Side-chain substitutions in a minibinder against a DinB superfamily protein

The target was a DinB superfamily protein from Planctomycetota, possibly a single domain of it.

Target sequence: MAASAKRSLDFHTSDEVVAEIQRLRSGGYSRTKNWNLTQVCEHLTATMSGGMDGFGFRLPWILRATIIKWIFNRMLKTRKMSSGPTMDRLKPKSDGADDDDAIIDACIATIERAHAFQGPIEKYPFLNELKVEDWQQFMWMHAGHHLGFLIPKEANVESV

Starting binder sequence: QEVSADVRRIMAYLLKEAKRILKELPGDASPDELSSLRAAYNYLQSVSSDSDDDDDDDDDFFFF

Predicted starting complex, target first:
């Protein structure tokens, strides 16, 4: 069996994210970290919904204006995600034993809603201003980060 | 309640990130950016309780 190292997934579109979720769901996968696909989907749903609907809190202005802005701008420029602990309120609720198609379907629907979202992103907790296009790129990059911990068990190996 | 704990964790992470960035002095940061990062560091240091939270948690993107 090949090494189970995290994959580097660089998604620029919602269609790429949805396709990878469907690939993992239909073909099966192994995980390099704790979360299964359902738990990843719960987390992605919570993050995207928070951006569109409001998180209900905000970090102090000086942090949003300085270090967080710097970090986010660098992530957009480099397309590389910083590691950090997940907020407890955004952690998945399921136990990760079995996948749940309803939760996965809800995540796909949320990805489609995020793709169609016109903004504005209001009172984002981490930034003073956030263009919806930049937020969407953050969401696709974020999806690639978490889905990258899931390794397809049987790639449909192309004979060609 | 849970938001307060999450905010504390985020601020502890940002303090550590500010220290790391200022120590590394990235070559593509402008003087204004470095000044802003130092202001963030000073603020975080002034309001943080010096939590001893070990942060070898490398599985997530910026608290997502």
């Amino acid at each position: 069996m090949a090494a189970s190292a995290k994959r580097s997934l660089d998604f620029h579109t919602s269609d790429e994210v949805v396709a990878e979720i469907q690939r993992l769901r239909s073909g099966g996968y192994s995980r390099t970290k704790n979360w299964n696909l359902t738990q990843v989907c719960e987390h992605l749903t919570a993050t995207m919904s928070g951006g569109m609907d409001g998180f209900g809190f905000r970090l102090p202005w000086i942090l949003r204006a300085t270090i967080i802005k710097w970090i986010f701008n660098r992530m957009l420029k480099t397309r590389k995600m910083s590691s950090g602990p997940t907020m407890d309120r955004l952690k998945p609720k399921s136990d990760g034993a079995d996948d749940d198609d309803a939760i996965i379907d809800a995540c796909i629907a949320t990805i489609e809603r995020a793709h169609a979202f016109q903004g504005p992103i209001e009172k984002y907790p981490f930034l003073n201003e956030l263009k919806v296009e930049d937020w969407q790129q953050f969401m696709w990059m974020h999806a690639g980060h978490h889905l990258g911990f899931l390794i397809p068990k049987e790639a449909n190996v192309e004979s060609v | 309640q849970e938001v307060s704990a999450d905010v504390r964790r985020i601020m502890a992470y940002l303090l550590k990130e500010a220290k790391r960035i200022l120590k590394e002095l990235p070559g593509d940061a402008s003087p204004d950016e470095l000044s802003s990062l130092r202001a963030a560091y000073n603020y975080l240091q002034s309001v943080s309780s010096d939590s001893d939270d070990d942060d070898d948690d490398d599985d997530d993107f910026f608290f997502f």

All structures and binding outcomes here were computed, and none was tested by experiment.

The first variant, D57I+D60H, changed two aspartates in the binder's tail. D57 had no steady partner, whereas D60 hydrogen-bonded to target G84 and T86 and touched P85 and H146. Predicted binding was essentially unchanged, so the starting design remained the parent, the best design so far. I57 found no partner either, and H60 only grazed target S83 to P85, suggesting that the bonds made by D60 were dispensable.

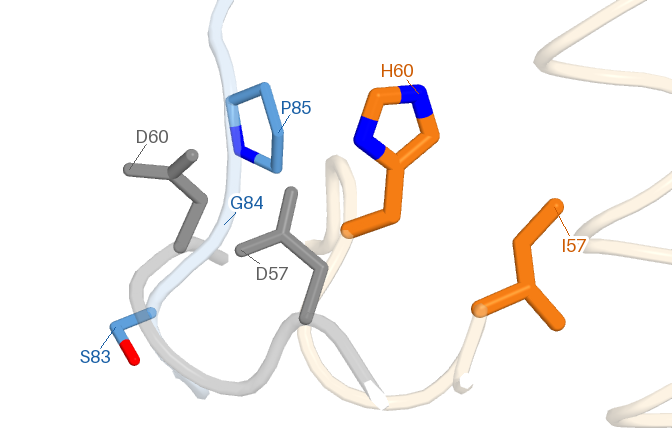
D57I+D60H near target S83, G84 and P85, with the old binder laid onto the new pose, old side chains in gray, new ones in orange and target residues in blue. Dashes in these pictures mark polar contacts in a single prediction; the text counts only contacts that most of the models share.

E17D+L37N altered both binder helices. E17 had brushed target I67, and L37 had rested against I67 and W70. Predicted binding was much weaker. D17 touched target I71, while N37 kept only faint contact with T66 and I67. A polar amide probably suited this hydrophobic patch poorly, although either substitution could have caused the loss.

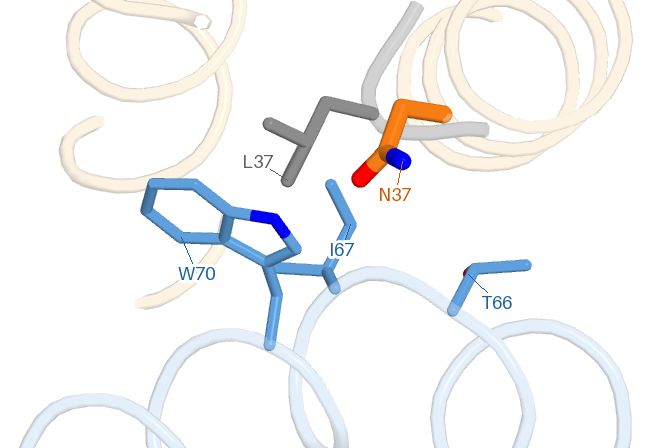
L37N with target T66, I67 and W70.

In D6Y+Y43W, the original D6 hydrogen-bonded to the target backbone at D88 and R89, close to the like charge of D88, and Y43 covered target P60, I62 and L63. The predicted effect was neutral, and the parent stayed. W43 kept the same partners, while Y6 lay against target F57, T86, M87 and F126. These nonpolar contacts may have offset the lost hydrogen bonds and the loss of binder R9's salt bridge to target D88.

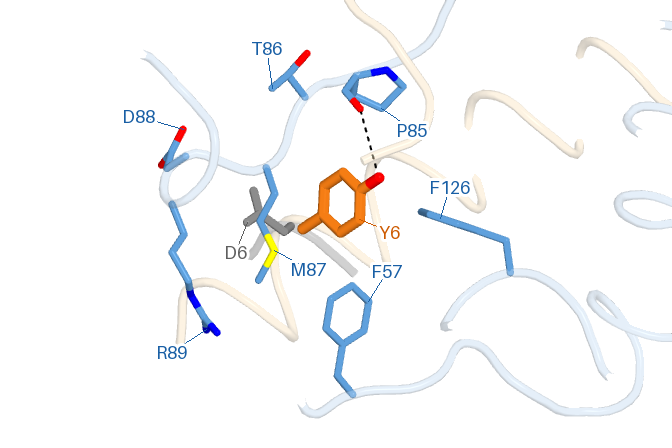
D6Y with target F57, P85 to R89 and F126.

Y43V+F62T replaced two aromatic residues: Y43, over target P60, I62 and L63, and F62, a tail residue against target I68, I71 and F72. The predicted effect was strongly negative. V43 reached only I62, and T62 left its hydrophobic partners for target G84. Both side chains were probably too small to cover the surfaces the rings had occupied.

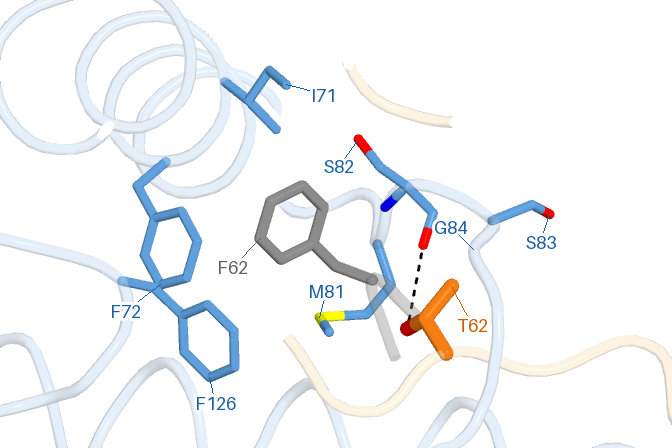
F62T with target I71, F72, M81 to G84 and F126.

D60G+F64I removed the side chain that bonded to target T86 and replaced the terminal phenylalanine, which touched target T47, F126 and H142. Predicted binding stayed about level, and neither substitution was retained. G60 made backbone hydrogen bonds to target G84 and H145. I64 contacted T47, L90, F138 and H142, so an aliphatic residue appeared able to occupy this pocket.

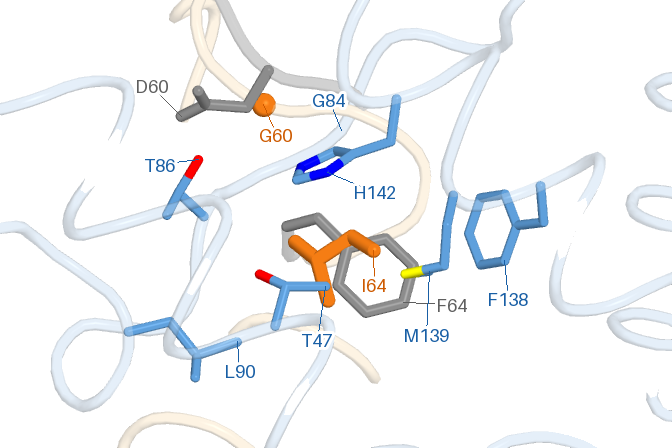
D60G+F64I with target T47, G84, T86, L90, F138, M139 and H142.

The next variant was L37P+F63I. L37 had contacted target I67 and W70, while F63 had touched P85 and paired its backbone with that of M87. Predicted binding was far weaker, and the binder could not be placed reliably on the target. Proline lacks the amide hydrogen needed within a helix and may have distorted the second helix, but a contribution from F63I could not be excluded.

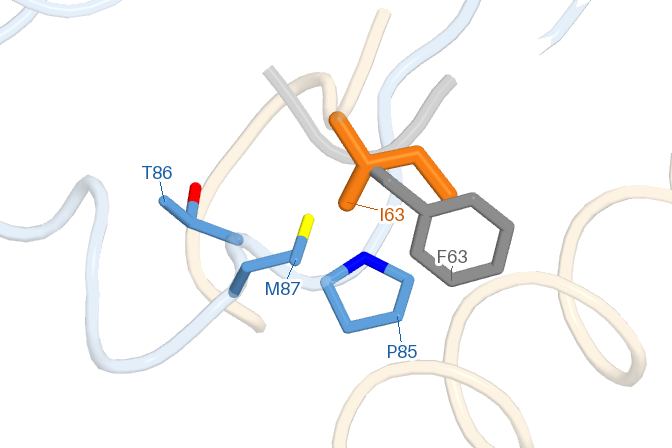
F63I with target P85, T86 and M87.

A40Q+F62I changed a second-helix alanine facing target I67, along with the phenylalanine against I68, I71 and F72. The predicted effect was negative. Q40 touched target T66 and hydrogen-bonded to the I67 backbone, but I62 merely brushed P85. Like threonine, isoleucine branches at its beta carbon, a shape that may have kept it from reaching the hydrophobic site.

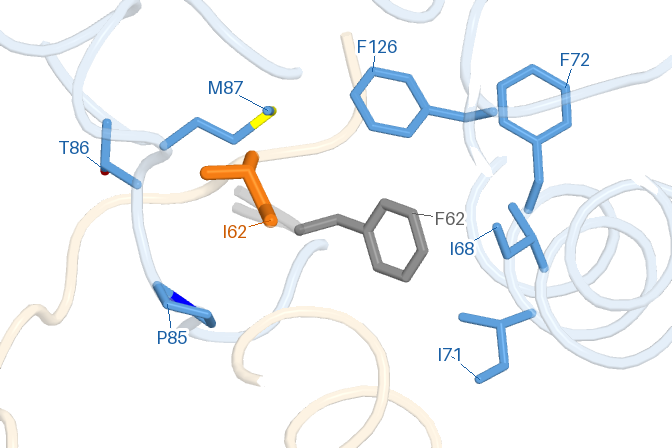
F62I with target I68, I71, F72, P85 to M87 and F126.

L37I+D60G combined a substitution of the leucine against target I67 and W70 with another of the aspartate beside G84 to T86. Predicted binding was stronger, and this variant became the parent. I37 kept both partners, and binder A29 and E33 gained a contact and a hydrogen bond, respectively, with target W70. G60 again bonded to target G84 and H145 through its backbone. Closer seating around W70 and a more flexible tail could both have helped; the earlier neutral pair containing D60G did not settle which mattered.

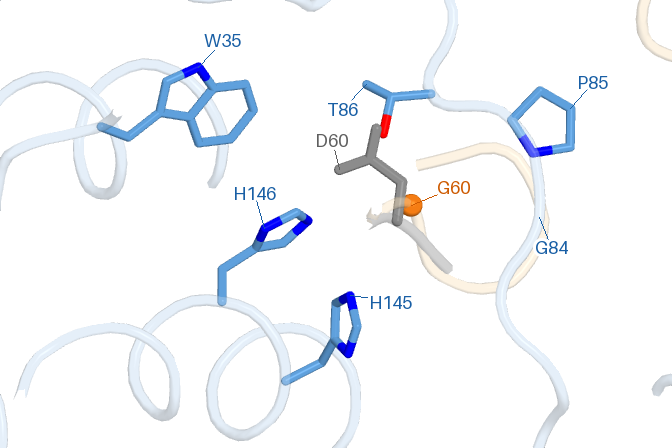
D60G with target W35, G84 to T86, H145 and H146.

On this parent, D6V+G60A replaced the aspartate bonded to the target backbone at D88 and R89 and the glycine bonded to G84 and H145. The variant had weaker predicted binding. V6 touched only target M87, and A60 lay against G84 and P85 without the glycine's hydrogen bonds, although binder F61 now bonded to G84. The methyl group may have shifted the tail, and valine, unlike tyrosine earlier, offered little in exchange for the bonds of D6.

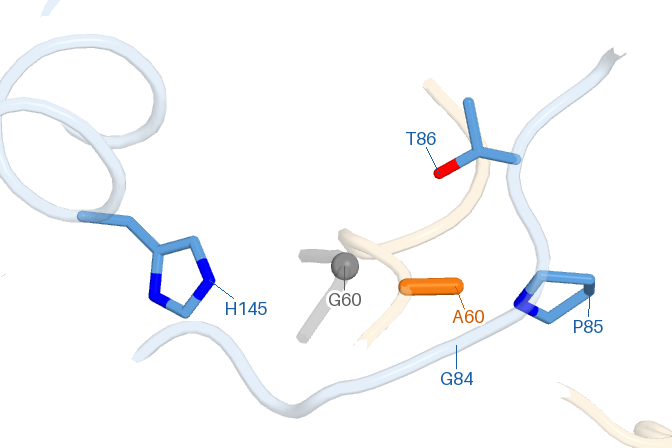
G60A with target G84, P85, T86 and H145.

E17D+Y43E shortened a glutamate lightly touching target I67 and I71 and replaced the tyrosine over P60, I62 and L63. The predicted effect was severely negative, and no dependable binding arrangement emerged. A charge on that nonpolar patch would be costly to bury, but E17D had also been present in an earlier large loss.

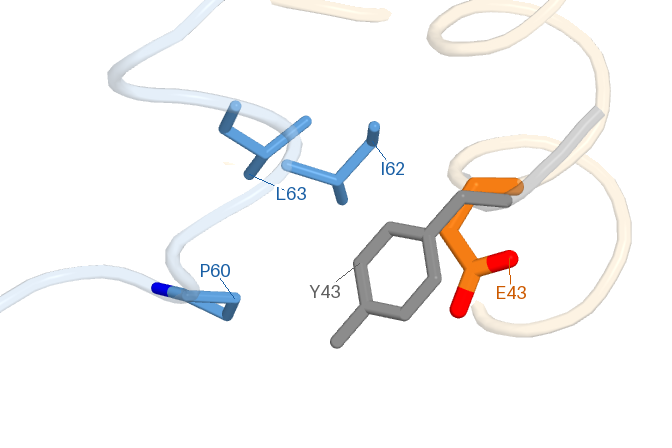
Y43E with target P60, I62 and L63.

E17D+A29Y paired the same shortening, near target I67 and I71, with enlargement of a loop alanine that touched W70. Predicted binding was again much weaker. D17 contacted target I71, Y29 only skimmed W70 and R74, and binder I21 and P26 lost their contacts with W70. Every variant containing E17D had fared badly, perhaps because aspartate favors helices less than glutamate and holds its charge nearer the backbone. It was never tested alone, however.

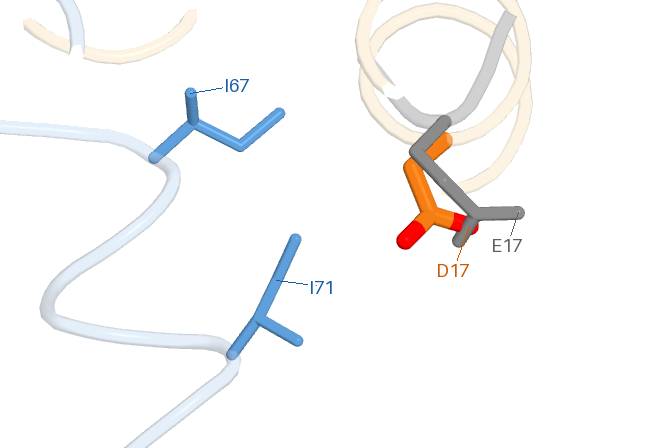
E17D with target I67 and I71.

In S36G+D59Y, the original S36 touched target T66, while D59 formed a salt bridge with K33, contacted F149 and bonded through its backbone to H145. The predicted effect was positive, and both substitutions passed into the new parent. G36 had little contact with T66. Y59 lay among target K33, W35, H146 and F149, kept the H145 bond and added one to the W35 backbone. A ring in these aromatic surroundings probably outweighed the lost salt bridge, though its effect was not separated from that of S36G.

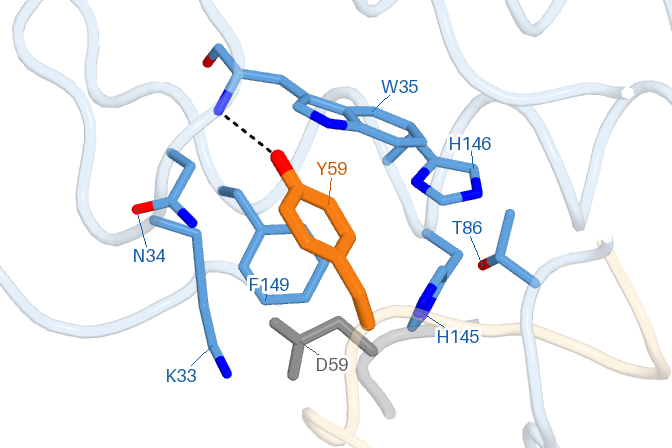
D59Y with target K33 to W35, T86, H145, H146 and F149.

Y13R+D28E changed a first-helix tyrosine against target G84 and P85 and a loop aspartate salt-bridged to R74. Predicted binding hardly changed, and the parent was kept. R13 made glancing contact with target S82 to P85, while E28 preserved the salt bridge, suggesting that either acidic side chain could serve there.

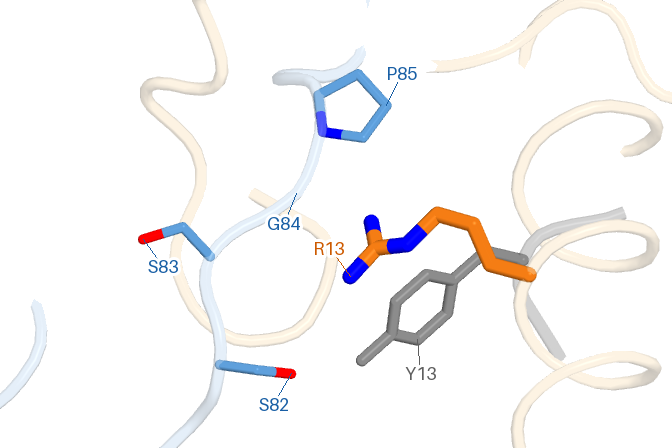
Y13R, from Y13R+D28E, with target S82 to P85.

Y13R+A29L again replaced the tyrosine by target G84 and P85, this time together with the alanine touching W70. The predicted effect was negligible, and neither was adopted. R13 contacted P85 and L29 stayed against W70, so position 29 evidently had room for more than a methyl group.

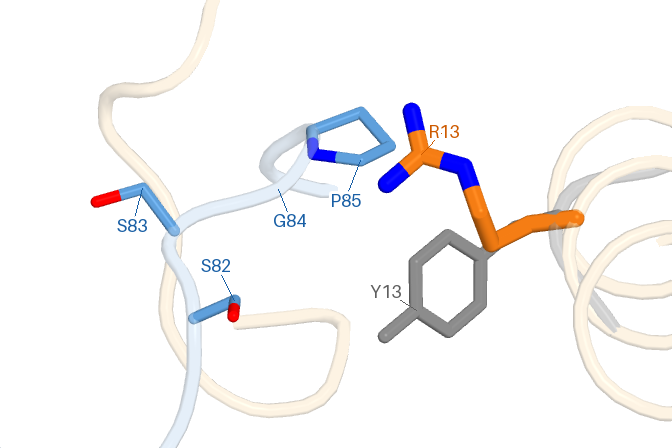
Y13R, from Y13R+A29L, with target S82 to P85.

F62L+F64I replaced two tail rings. In the current parent, F62 touched target I68, I71, F72, M75 and F138, and F64 occupied a pocket that included T47, F55, L90, F126, F138 and H142. Predicted binding was comparable, leaving the parent in place. L62 retained I71, F72 and F138, while I64 retained T47, L90, F138 and H142. Leucine branches farther from the backbone than threonine or isoleucine, which may explain why it stayed in the site they had left.

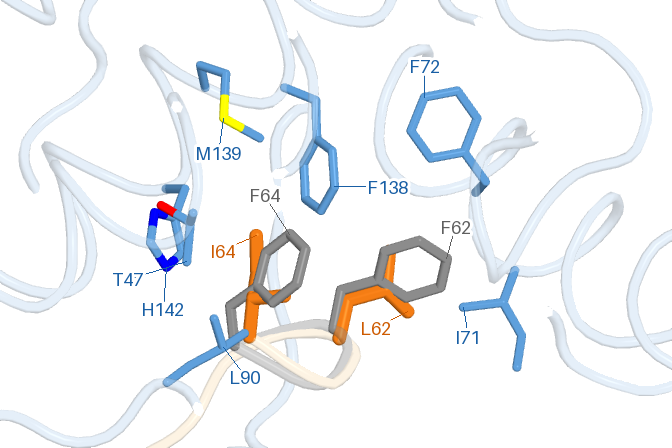
F62L+F64I with target T47, I71, F72, L90, F138, M139 and H142.

V3L+Y13R changed the valine against target F57 and the tyrosine against G84 and P85. There was no appreciable predicted effect, and the parent stood. L3 kept F57 and also reached target R89, while R13 hydrogen-bonded to the S83 backbone. Repeated neutral results with Y13R suggested that position 13 did not need a ring.

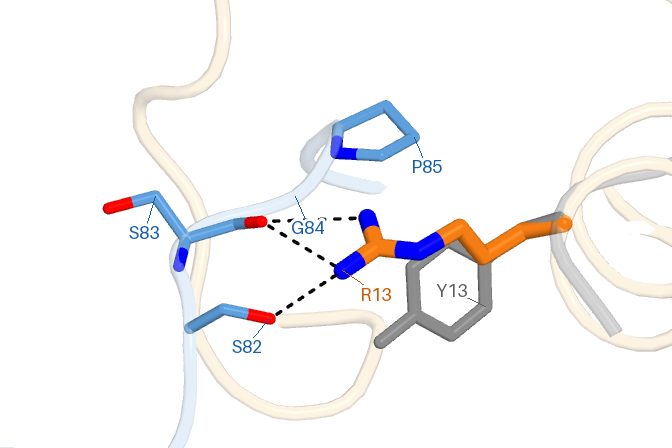
Y13R, from V3L+Y13R, with target S82 to P85.

The best design overall was therefore the S36G+D59Y variant, which also carried L37I+D60G. It had a confidently modelled interface and stronger predicted binding than the starting design.

Final binder sequence: QEVSADVRRIMAYLLKEAKRILKELPGDASPDELSGIRAAYNYLQSVSSDSDDDDDDDYGFFFF

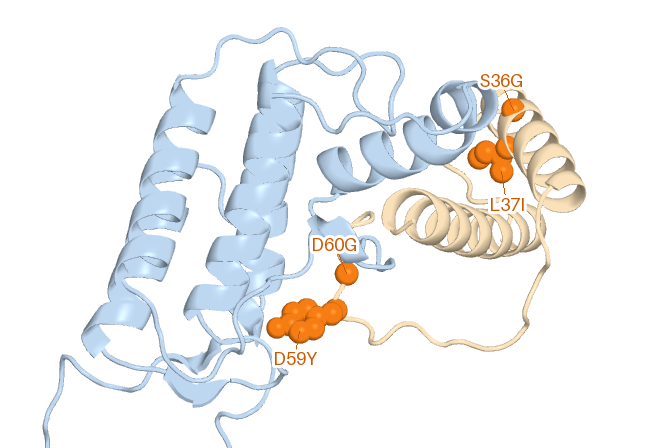
The whole final complex, with the target in pale blue, the binder in pale orange and the side chains that differ from the start as orange spheres.

The predictions favored hydrophobic coverage by both the helices and the tail. On the binder's second helix, they favored isoleucine or leucine at 37 against target I67 and W70, and a large aromatic residue at 43 over P60, I62 and L63. In the tail, they favored tyrosine at 59 beside target W35 and F149, glycine at 60, phenylalanine or leucine at 62 against I71 and F72, and phenylalanine or isoleucine at 64 near T47 and H142. Binder positions 3, 13, 28 and 29 tolerated some change.

Weaker predicted binding accompanied asparagine or proline at binder position 37, valine or glutamate at 43, beta-branched residues at 62, aspartate at 17, and valine at 6 with alanine at 60. Because every substitution came in a pair, these preferences remained inferences about individual positions.